The target is UPF0102 protein BHAP_0762 from Bifidobacterium.

Target sequence: MNDVPPDQLTLQELYDAIADYTLPPAMLGVLGEHIAARWLEEHGYTVISRNWHSRFGELDLVVMNADRRLIFVEVKTRRSTRFGIPQESVTARKQANLKRTVAYWFMEPEHRIPHIGTRFDVIAILAPIGMEPTVNHIEGAF

Starting nanobody, numbered sequentially along its chain: QVQLVETGGGLVQPGGSLRLSCTASGFTFPIYYMTWYRQAPGKQRELVAVILIRNGRTNYTDSVRGRFTISRDNTKNMVYLQMNSLKPEDTAVYYCNVDLDSSWGQGTQVTVSS

The two are predicted to dock like this:
Amino acid sequence: MNDVPPDQLTLQELYDAIADYTLPPAMLGVLGEHIAARWLEEHGYTVISRNWHSRFGELDLVVMNADRRLIFVEVKTRRSTRFGIPQESVTARKQANLKRTVAYWFMEPEHRIPHIGTRFDVIAILAPIGMEPTVNHIEGAF
Amino acid sequence: QVQLVETGGGLVQPGGSLRLSCTASGFTFPIYYMTWYRQAPGKQRELVAVILIRNGRTNYTDSVRGRFTISRDNTKNMVYLQMNSLKPEDTAVYYCNVDLDSSWGQGTQVTVSS
């Protein structure tokens, strides 16, 4: 049935997939990251890197905006707001880990990308079952 | 509040050398890397070099690789840029940064001309 990889789906198709009650819980974050990437592309960003891993940490997305600022994006996906709305906060420990991981991201030869500066953003996605998700883009989250 | 002070710029002939210094202070957070950027007249600012604080690994934009060396003083929040074999295309205002969480300093002008 779903023989199309998520990176080939339109934003609406991703919205339909994440809202499906049969979606395995383990796939929620995966679809959330695909939604964030496609949503950013539709909002004028260019995706540079996805799910970059190192022994020191992980980066969900790296994108470039129209001004050629390089932006590191943390994606958060939730089914409900039952335990508050932690959509925009990133703990001090996570912030430190992300900053360290960015440093190592810059050490890769393929990441010698001209840019005017950097920023760190959060994409918070509220994805209730059976409803269209809400995407909240928090620029300069920290 | 983060404070960045760049020094060491000047007028130099092609083929010459300059050493830039950056003093960084006012941090309330750990620093993981420091950078040099430059902005030539009429152009966008661009990354020149980066150095990791923990282990001293470096990376450079292709146009300066082999000619410029970024380094730091392990006992201070200071970073240097040694610029050798300077070319007119290196003419720019040079800025340091602690990336992701700093404002920009005034920069230091480097002018390479006969």
């Amino acid at each position: 049935m779903n023989d199309v990889p998520p990176d080939q789906l339109t934003l609406q198709e991703l919205y339909d997939a994440i809202a499906d009650y049969t979606l395995p819980p383990a796939m929620l974050g995966v679809l959330g990251e695909h939604i964030a990437a496609r949503w950013l592309e539709e909002h004028g960003y260019t995706v540079i890197s996805r799910n970059w891993h190192s022994r020191f940490g992980e980066l969900d997305l790296v994108v470039m905006n129209a001004d050629r600022r390089l932006i590191f994006v943390e994606v958060k996906t939730r089914r409900s707001t039952r335990f508050g709305i932690p959509q925009e906060s990133v703990t001090a420990r996570k912030q430190a880990n992300l900053k360290r991981t960015v440093a190592y991201w810059f050490m890769e030869p393929e990441h010698r990308i001209p840019h005017i500066g950097t920023r760190f953003d959060v994409i918070a996605i509220l994805a209730p079952i059976g409803m269209e998700p809400t995407v909240n883009h928090i620029e300069g989250a920290f | 509040q983060v404070q960045l002070v760049e020094t060491g710029g000047g007028l130099v002939q092609p083929g010459g050398s300059l050493r830039l210094s950056c003093t960084a202070s006012g941090f309330t957070f750990p620093i993981y890397y420091m950078t040099w950027y430059r902005q030539a007249p009429g152009k966008q600012r661009e990354l020149v070099a980066v150095i990791l604080i923990r282990n001293g690994r470096t990376n450079y934009t292709d146009s300066v690789r082999g000619r410029f060396t970024i380094s730091r003083d392990n006992t201070k929040n200071m970073v240097y840029l040694q610029m050798n074999s300077l070319k007119p295309e290196d003419t720019a205002v040079y800025y340091c940064n602690v990336d992701l969480d700093s404002s920009w300093g005034q920069g230091t002008q480097v002018t390479v001309s006969s």

Every structure and ranking here comes from prediction, and no affinity has been measured.

Problem: Binder Y32 in CDR1 touches the target's helical A96, K99 and R100, and Y33 touches V102, A103 and F106. In CDR2, L52 meets target A103, Y104 and M107, while T58 grazes M107. What do Y32L, Y33W, L52V and T58Y do together?

Solution: The variant ranks lower, so the starting design remains the incumbent, the best so far. No reliable pose emerges, and no single replacement can be blamed.

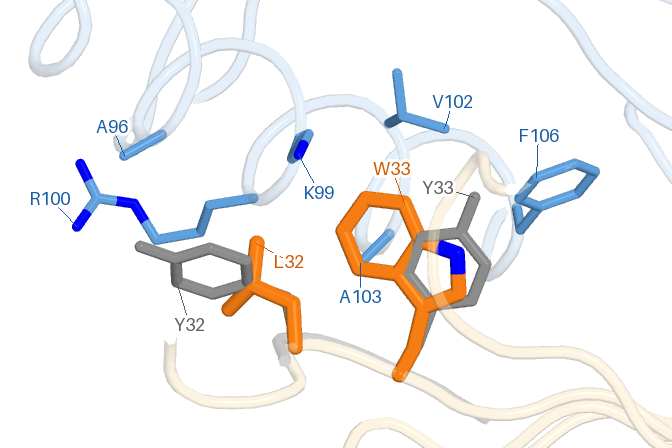
Y33W and Y32L are overlaid on the earlier pose near target K99, R100 and F106, with old side chains gray, new ones orange and target residues blue. In every panel, a dashed line is a polar contact in that particular model; only those that persist from model to model count as bonds in the text.

Problem: Binder L100 in CDR3 rests against target F72 and T118, on strands, and V102, on the helix. How does L100V fare?

Solution: The predicted gain is large, and this variant becomes the incumbent. Valine keeps F72 and T118, trading V102 for target R119 and F120. Its shorter, branched side chain probably sits more snugly against the strands.

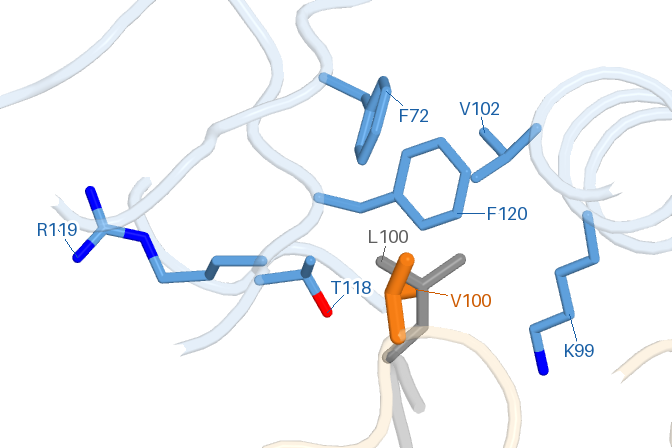
L100V is shown with target F72, T118, R119 and F120.

Problem: Binder Y33 lies against target V102, A103 and F106, and L52 against A103, Y104 and M107. What follows from Y33W with L52I?

Solution: Predicted affinity is much lower. Both residues keep their partners and W33 adds target K99, but the pose shifts. The larger indole ring may not fit without displacing the binder.

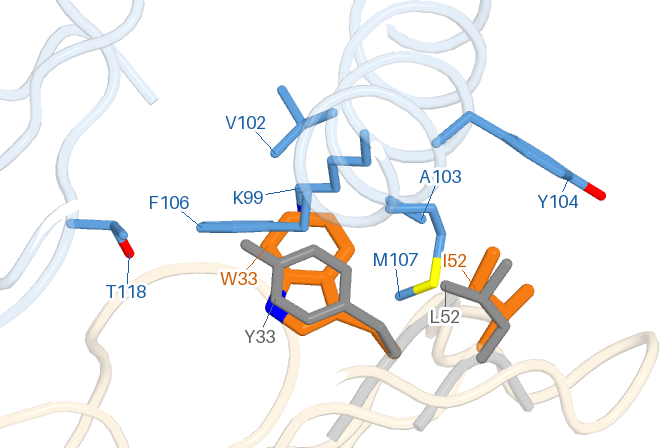
Y33W and L52I appear beside target K99, A103, F106 and M107.

Problem: Binder Y32 covers target A96, K99 and R100, V50 and L52 share M107, and V100 meets the strands. What about Y32L, V50I, L52F and V100I?

Solution: This combination ranks far lower and has no dependable pose. Three replacements add bulk, so crowding is plausible, though the lost tyrosine may also matter.

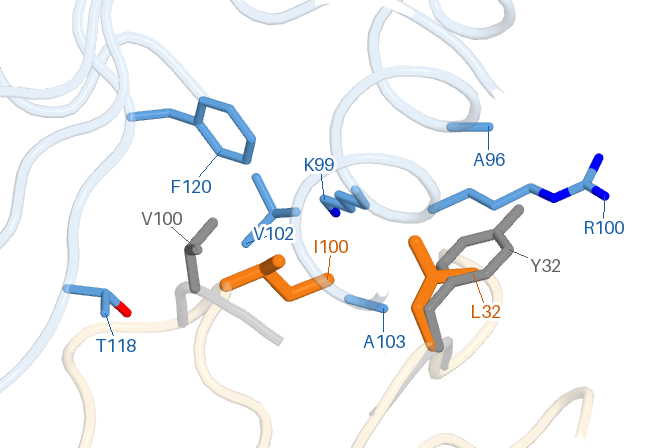
V100I and Y32L are overlaid on the earlier pose near target K99, T118 and F120.

Problem: Binder V100 contacts target F72, T118, R119 and F120. What happens with V100A?

Solution: A large predicted loss follows. Alanine retains only T118 and F120, and its lone methyl group probably leaves empty space that valine fills.

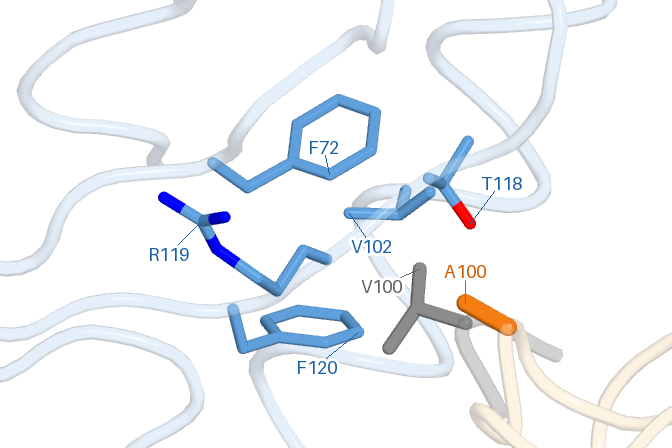
V100A is shown with target F72, T118, R119 and F120.

Problem: Binder Y32 lies along target A96, K99 and R100. How does Y32V compare?

Solution: It ranks lower, although valine touches the same residues. Binder Y33 exchanges target F106 for K99, D99 gains a salt bridge to K99, and N59 gains a hydrogen bond to the M107 backbone. These additions do not compensate, perhaps because tyrosine's ring better covers the long lysine and arginine side chains.

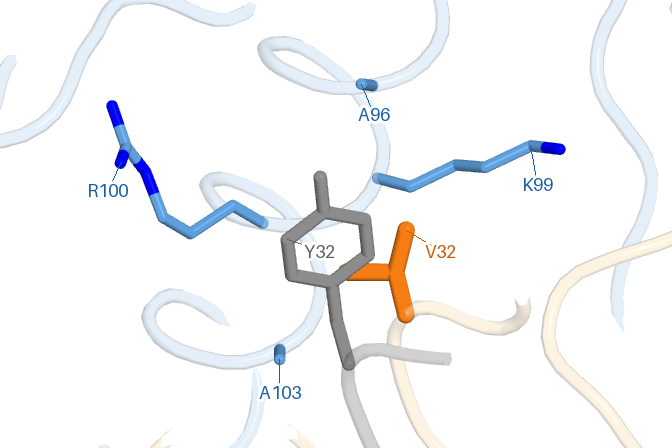
Y32V is drawn beside target A96, K99 and R100.

Problem: Binder Y33 touches target V102, A103 and F106, and L52 touches A103, Y104 and M107. What do Y33F and L52I bring?

Solution: Predicted affinity is higher, and both replacements join the incumbent. Their partners are unchanged. The earlier Y33W variant also carried I52, so phenylalanine clearly outranks tryptophan here. Shedding tyrosine's hydroxyl may suit this nonpolar patch, but isoleucine could also contribute.

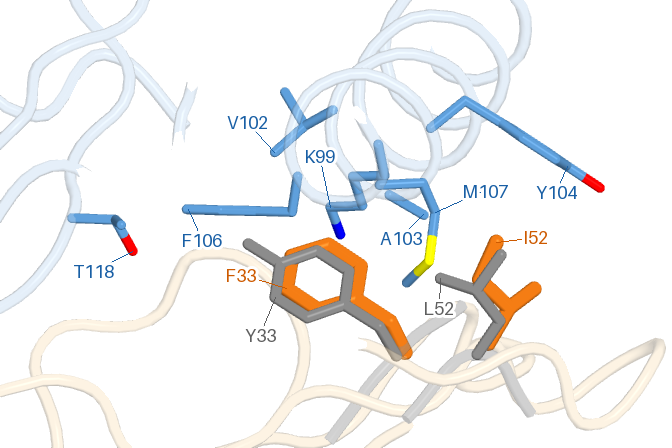
Y33F and L52I appear with target V102, A103, F106 and M107.

Problem: Binder Y32, F33 and I52 line the target helix from A96 to M107, and D99 in CDR3 touches target K99. How do Y32F, F33W, I52Y and D99E fare?

Solution: The variant falls far lower in rank, with no trustworthy pose. Larger rings at 33 and 52 may crowd the helix, though the four effects cannot be separated.

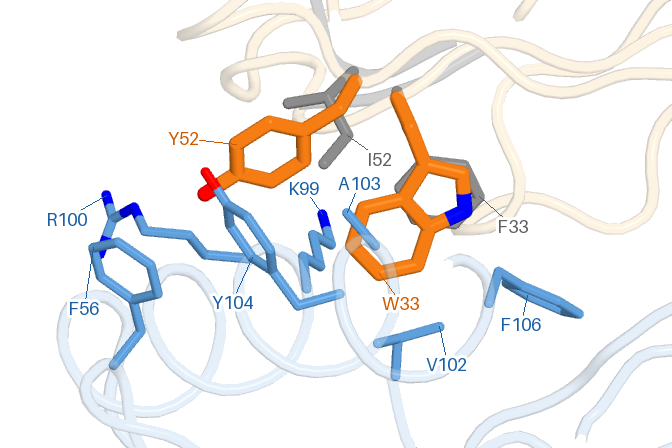
F33W and I52Y are overlaid on the earlier pose near target A103, Y104 and F106.

Problem: Binder R57 in CDR2 leans on target M107. What does R57Q do?

Solution: The ranking is about the same, and the incumbent stays. Glutamine still meets M107, suggesting that this contact does not need a positive charge.

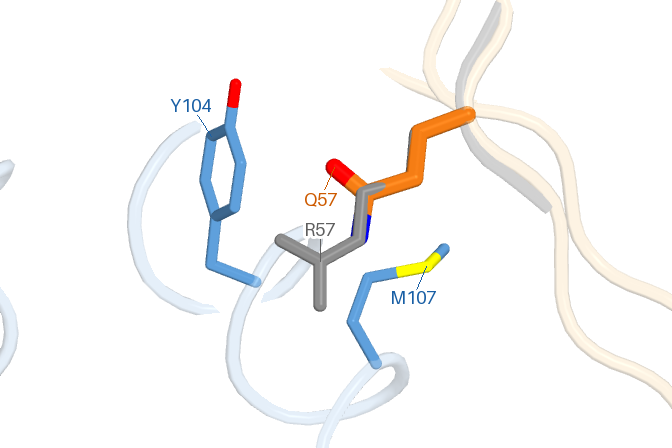
R57Q is shown near target Y104 and M107.

Problem: Binder D99 sits against target K99. What comes of D99L?

Solution: Predicted affinity drops sharply, and the binder cannot be placed with confidence. Leucine removes a negative charge beside a lysine, which may cost an attraction or disturb the shape of CDR3.

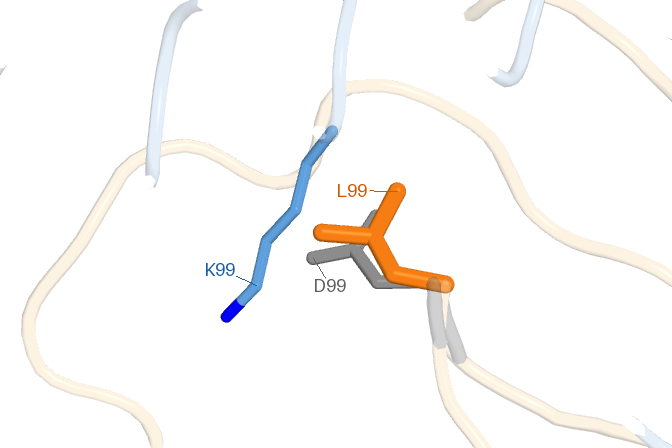
D99L is drawn next to target K99.

Problem: Binder Y32 contacts target A96, K99 and R100, and V50 contacts M107. What about Y32D with V50W?

Solution: The pair ranks far lower and yields no reliable pose. Aspartate might complement the basic residues, but it gives up the ring, while tryptophan may be too large beside M107. Either could be responsible.

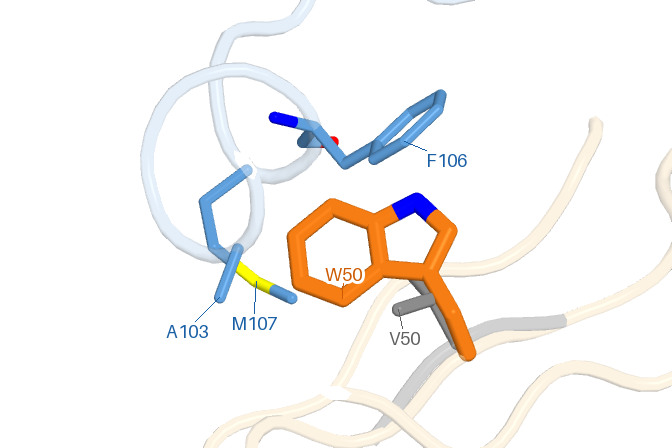
V50W is overlaid on the earlier pose near target A103, F106 and M107.

Problem: Binder F29 in CDR1 has no steady target contact, N55 in CDR2 hydrogen-bonds to target Y104, R57 touches M107, and D101 in CDR3 grazes T118. What do F29G, N55D, R57Q and D101S do?

Solution: They give a predicted gain, and all four enter the incumbent. D55 keeps the hydrogen bond, Q57 brushes Y104 and M107, and binder V50 gains target F106. G29 and S101 remain peripheral. Aspartate may accept the bond from Y104 more strongly, but no replacement can take the credit, and R57Q alone was neutral.

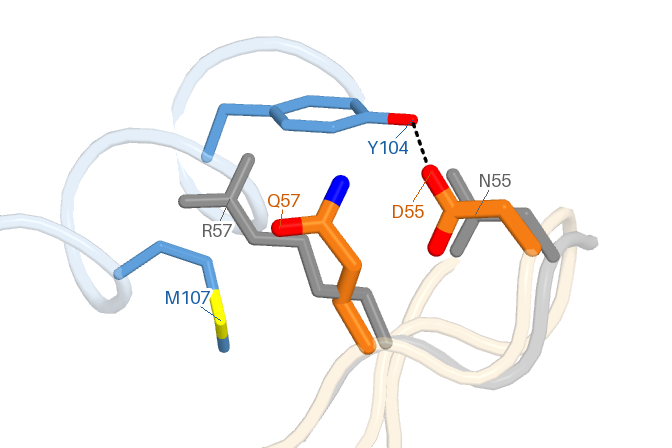
R57Q and N55D appear beside target Y104 and M107.

Problem: Binder F33 meets target V102, A103 and F106, and V50 meets F106 and M107. How do F33M and V50F compare?

Solution: Predicted affinity is far lower, and the binder adopts a different pose. M33 touches target K99 and A103, while F50 touches A103, Y104 and M107. Both lose F106, suggesting that a ring at 50 cannot stand in for one at 33.

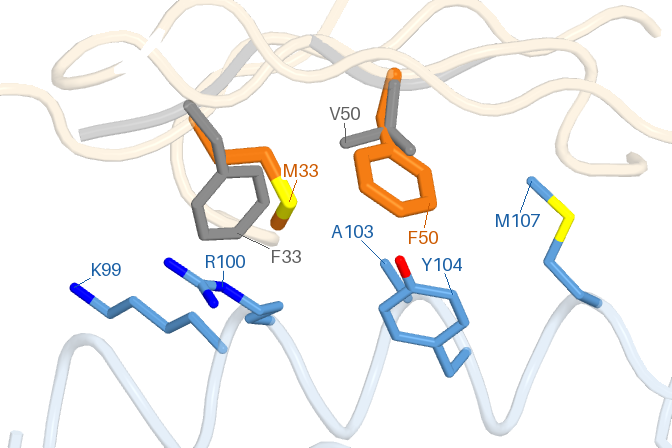
F33M and V50F are shown near target K99, A103 and M107, with the old binder laid onto the new pose.

Problem: Binder Y32 still rests on target A96, K99 and R100. What happens with Y32I?

Solution: The variant ranks lower. Isoleucine keeps those partners, but binder V50 loses target F106, and V100 loses the V102 contact it has regained in the incumbent. As with valine, a branched side chain seems a poorer support than the ring.

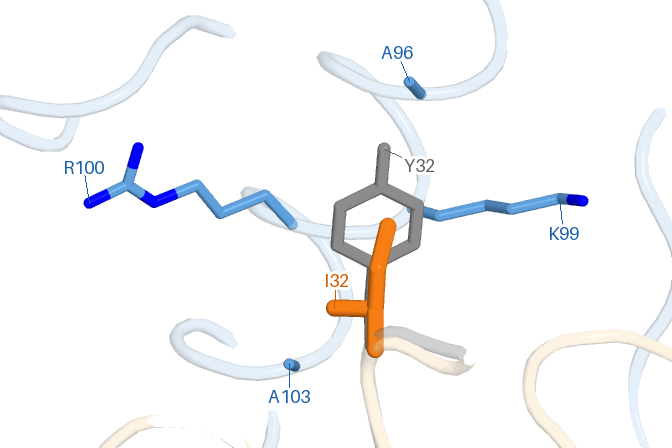
Y32I is drawn with target A96, K99 and R100.

Problem: Binder F33 and I52 flank target A103, reaching F106 and M107 respectively. What if F33Y and I52L restore the starting residues?

Solution: The result is a large predicted loss. Both keep their partners, yet binder V50 loses target F106 and V100 loses V102. Small differences in polarity and shape apparently affect how the neighbors settle, though the pair's effects remain entangled.

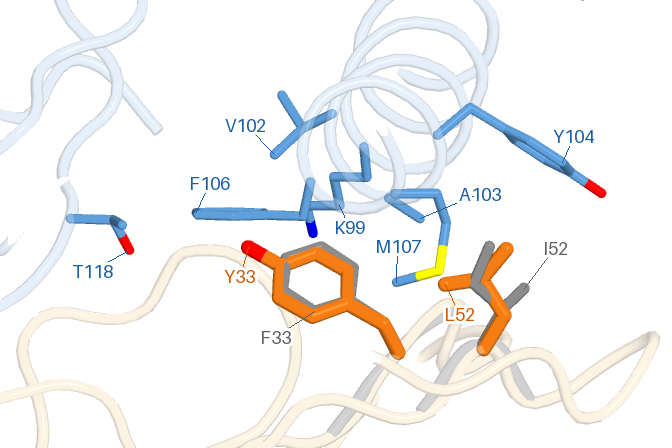
F33Y and I52L appear with target V102, A103, F106 and M107.

Problem: Binder F33 touches target V102, A103 and F106, while I52 touches A103, Y104 and M107. What do F33K and I52G do?

Solution: Together they rank far lower. K33 and V100 both lose target V102, and G52 only skims M107. Binder Q57 gains firmer contact with M107, but R54 approaches the like-charged target R100. Lost nonpolar surface and added charge probably both hurt.

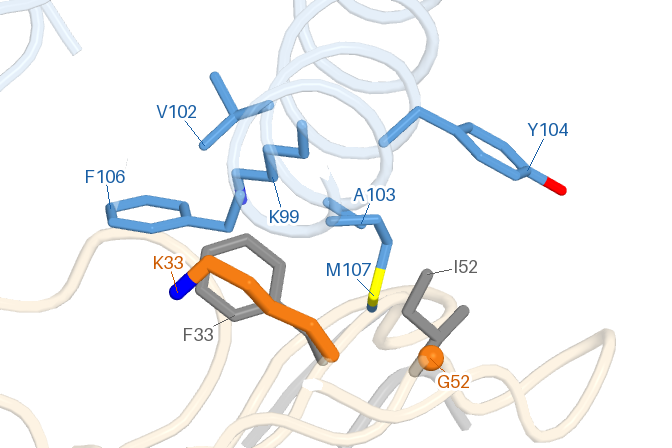
F33K and I52G are shown beside target V102, A103, Y104 and M107.

Problem: Binder V100 nestles among target F72, V102, T118, R119 and F120. How does V100R fare?

Solution: Predicted affinity falls steeply, leaving no credible pose. Arginine is probably too long and too charged for this compact, largely nonpolar site.

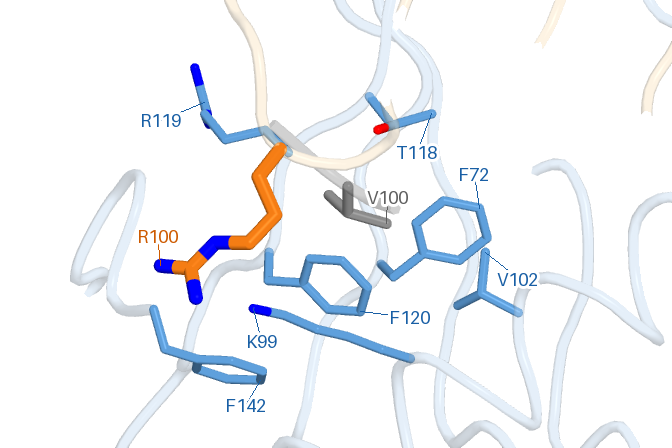
V100R is drawn among target F72, V102, T118 and F120.

Problem: Binder F33 lies on target V102, A103 and F106, and T58 lightly touches M107. What follows from F33R with T58N?

Solution: This variant ranks far lower. R33 gains a hydrogen bond to target T118 but loses V102, and N58 still grazes M107. Binder L47 loses target F106, V100 loses F72 and V102, and R54 nears target R100. The new bond probably cannot repay the disrupted nonpolar contacts.

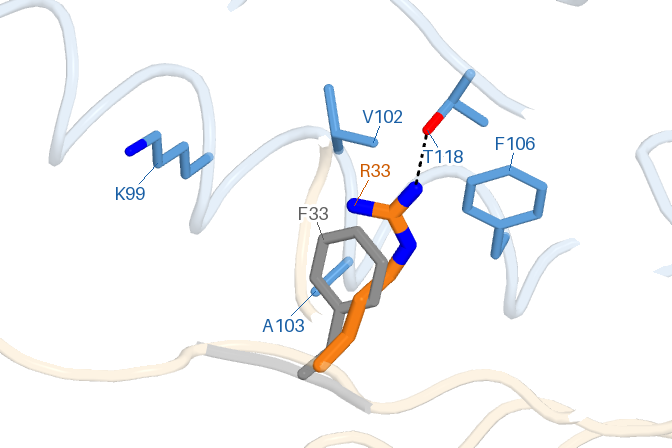
F33R is shown with target V102, A103, F106 and T118.

The best design overall is the last incumbent, carrying F29G, Y33F, L52I, N55D, R57Q, L100V and D101S. It ranks far higher than the start, and its interface is predicted with confidence.

Final sequence: QVQLVETGGGLVQPGGSLRLSCTASGFTGPIYFMTWYRQAPGKQRELVAVIIIRDGQTNYTDSVRGRFTISRDNTKNMVYLQMNSLKPEDTAVYYCNVDVSSSWGQGTQVTVSS

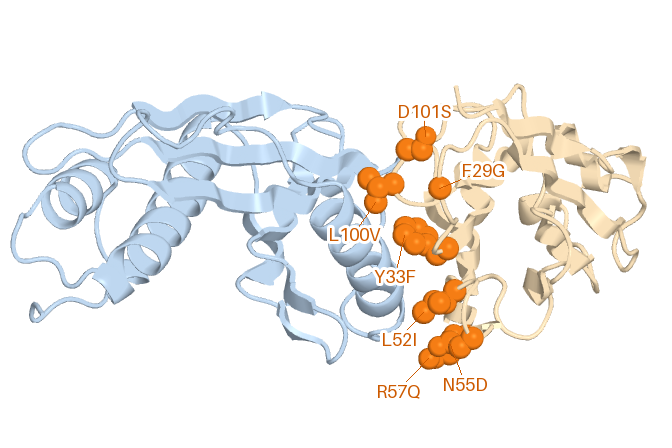
The final complex shows the target in pale blue and the binder in pale orange, with side chains that differ from the start as orange spheres.

The predictions favor closely fitted nonpolar side chains against this target's helix and neighboring strands. The clearest preference is valine at binder position 100, against target F72, V102 and T118 to F120, where leucine, alanine and arginine all rank far lower. They also favor F33 and I52 together around target A103, a small V50 beside F106 and M107, Y32 along K99 and R100, and D99 near target K99.

Polar contacts surround this core. Binder R54 and D55 hydrogen-bond to target Y104, and N59 to the backbone of F106 and M107. In the unvaried framework, Y37 bonds to target H115 and R45 to the I116 backbone, while D62 forms a salt bridge with R112. Binder position 57 tolerates arginine or glutamine.

The predictions disfavor branched aliphatic residues at binder position 32, leucine at 99 and, judging from combined replacements, tryptophan or positive charge at 33 and large rings at 50 or 52.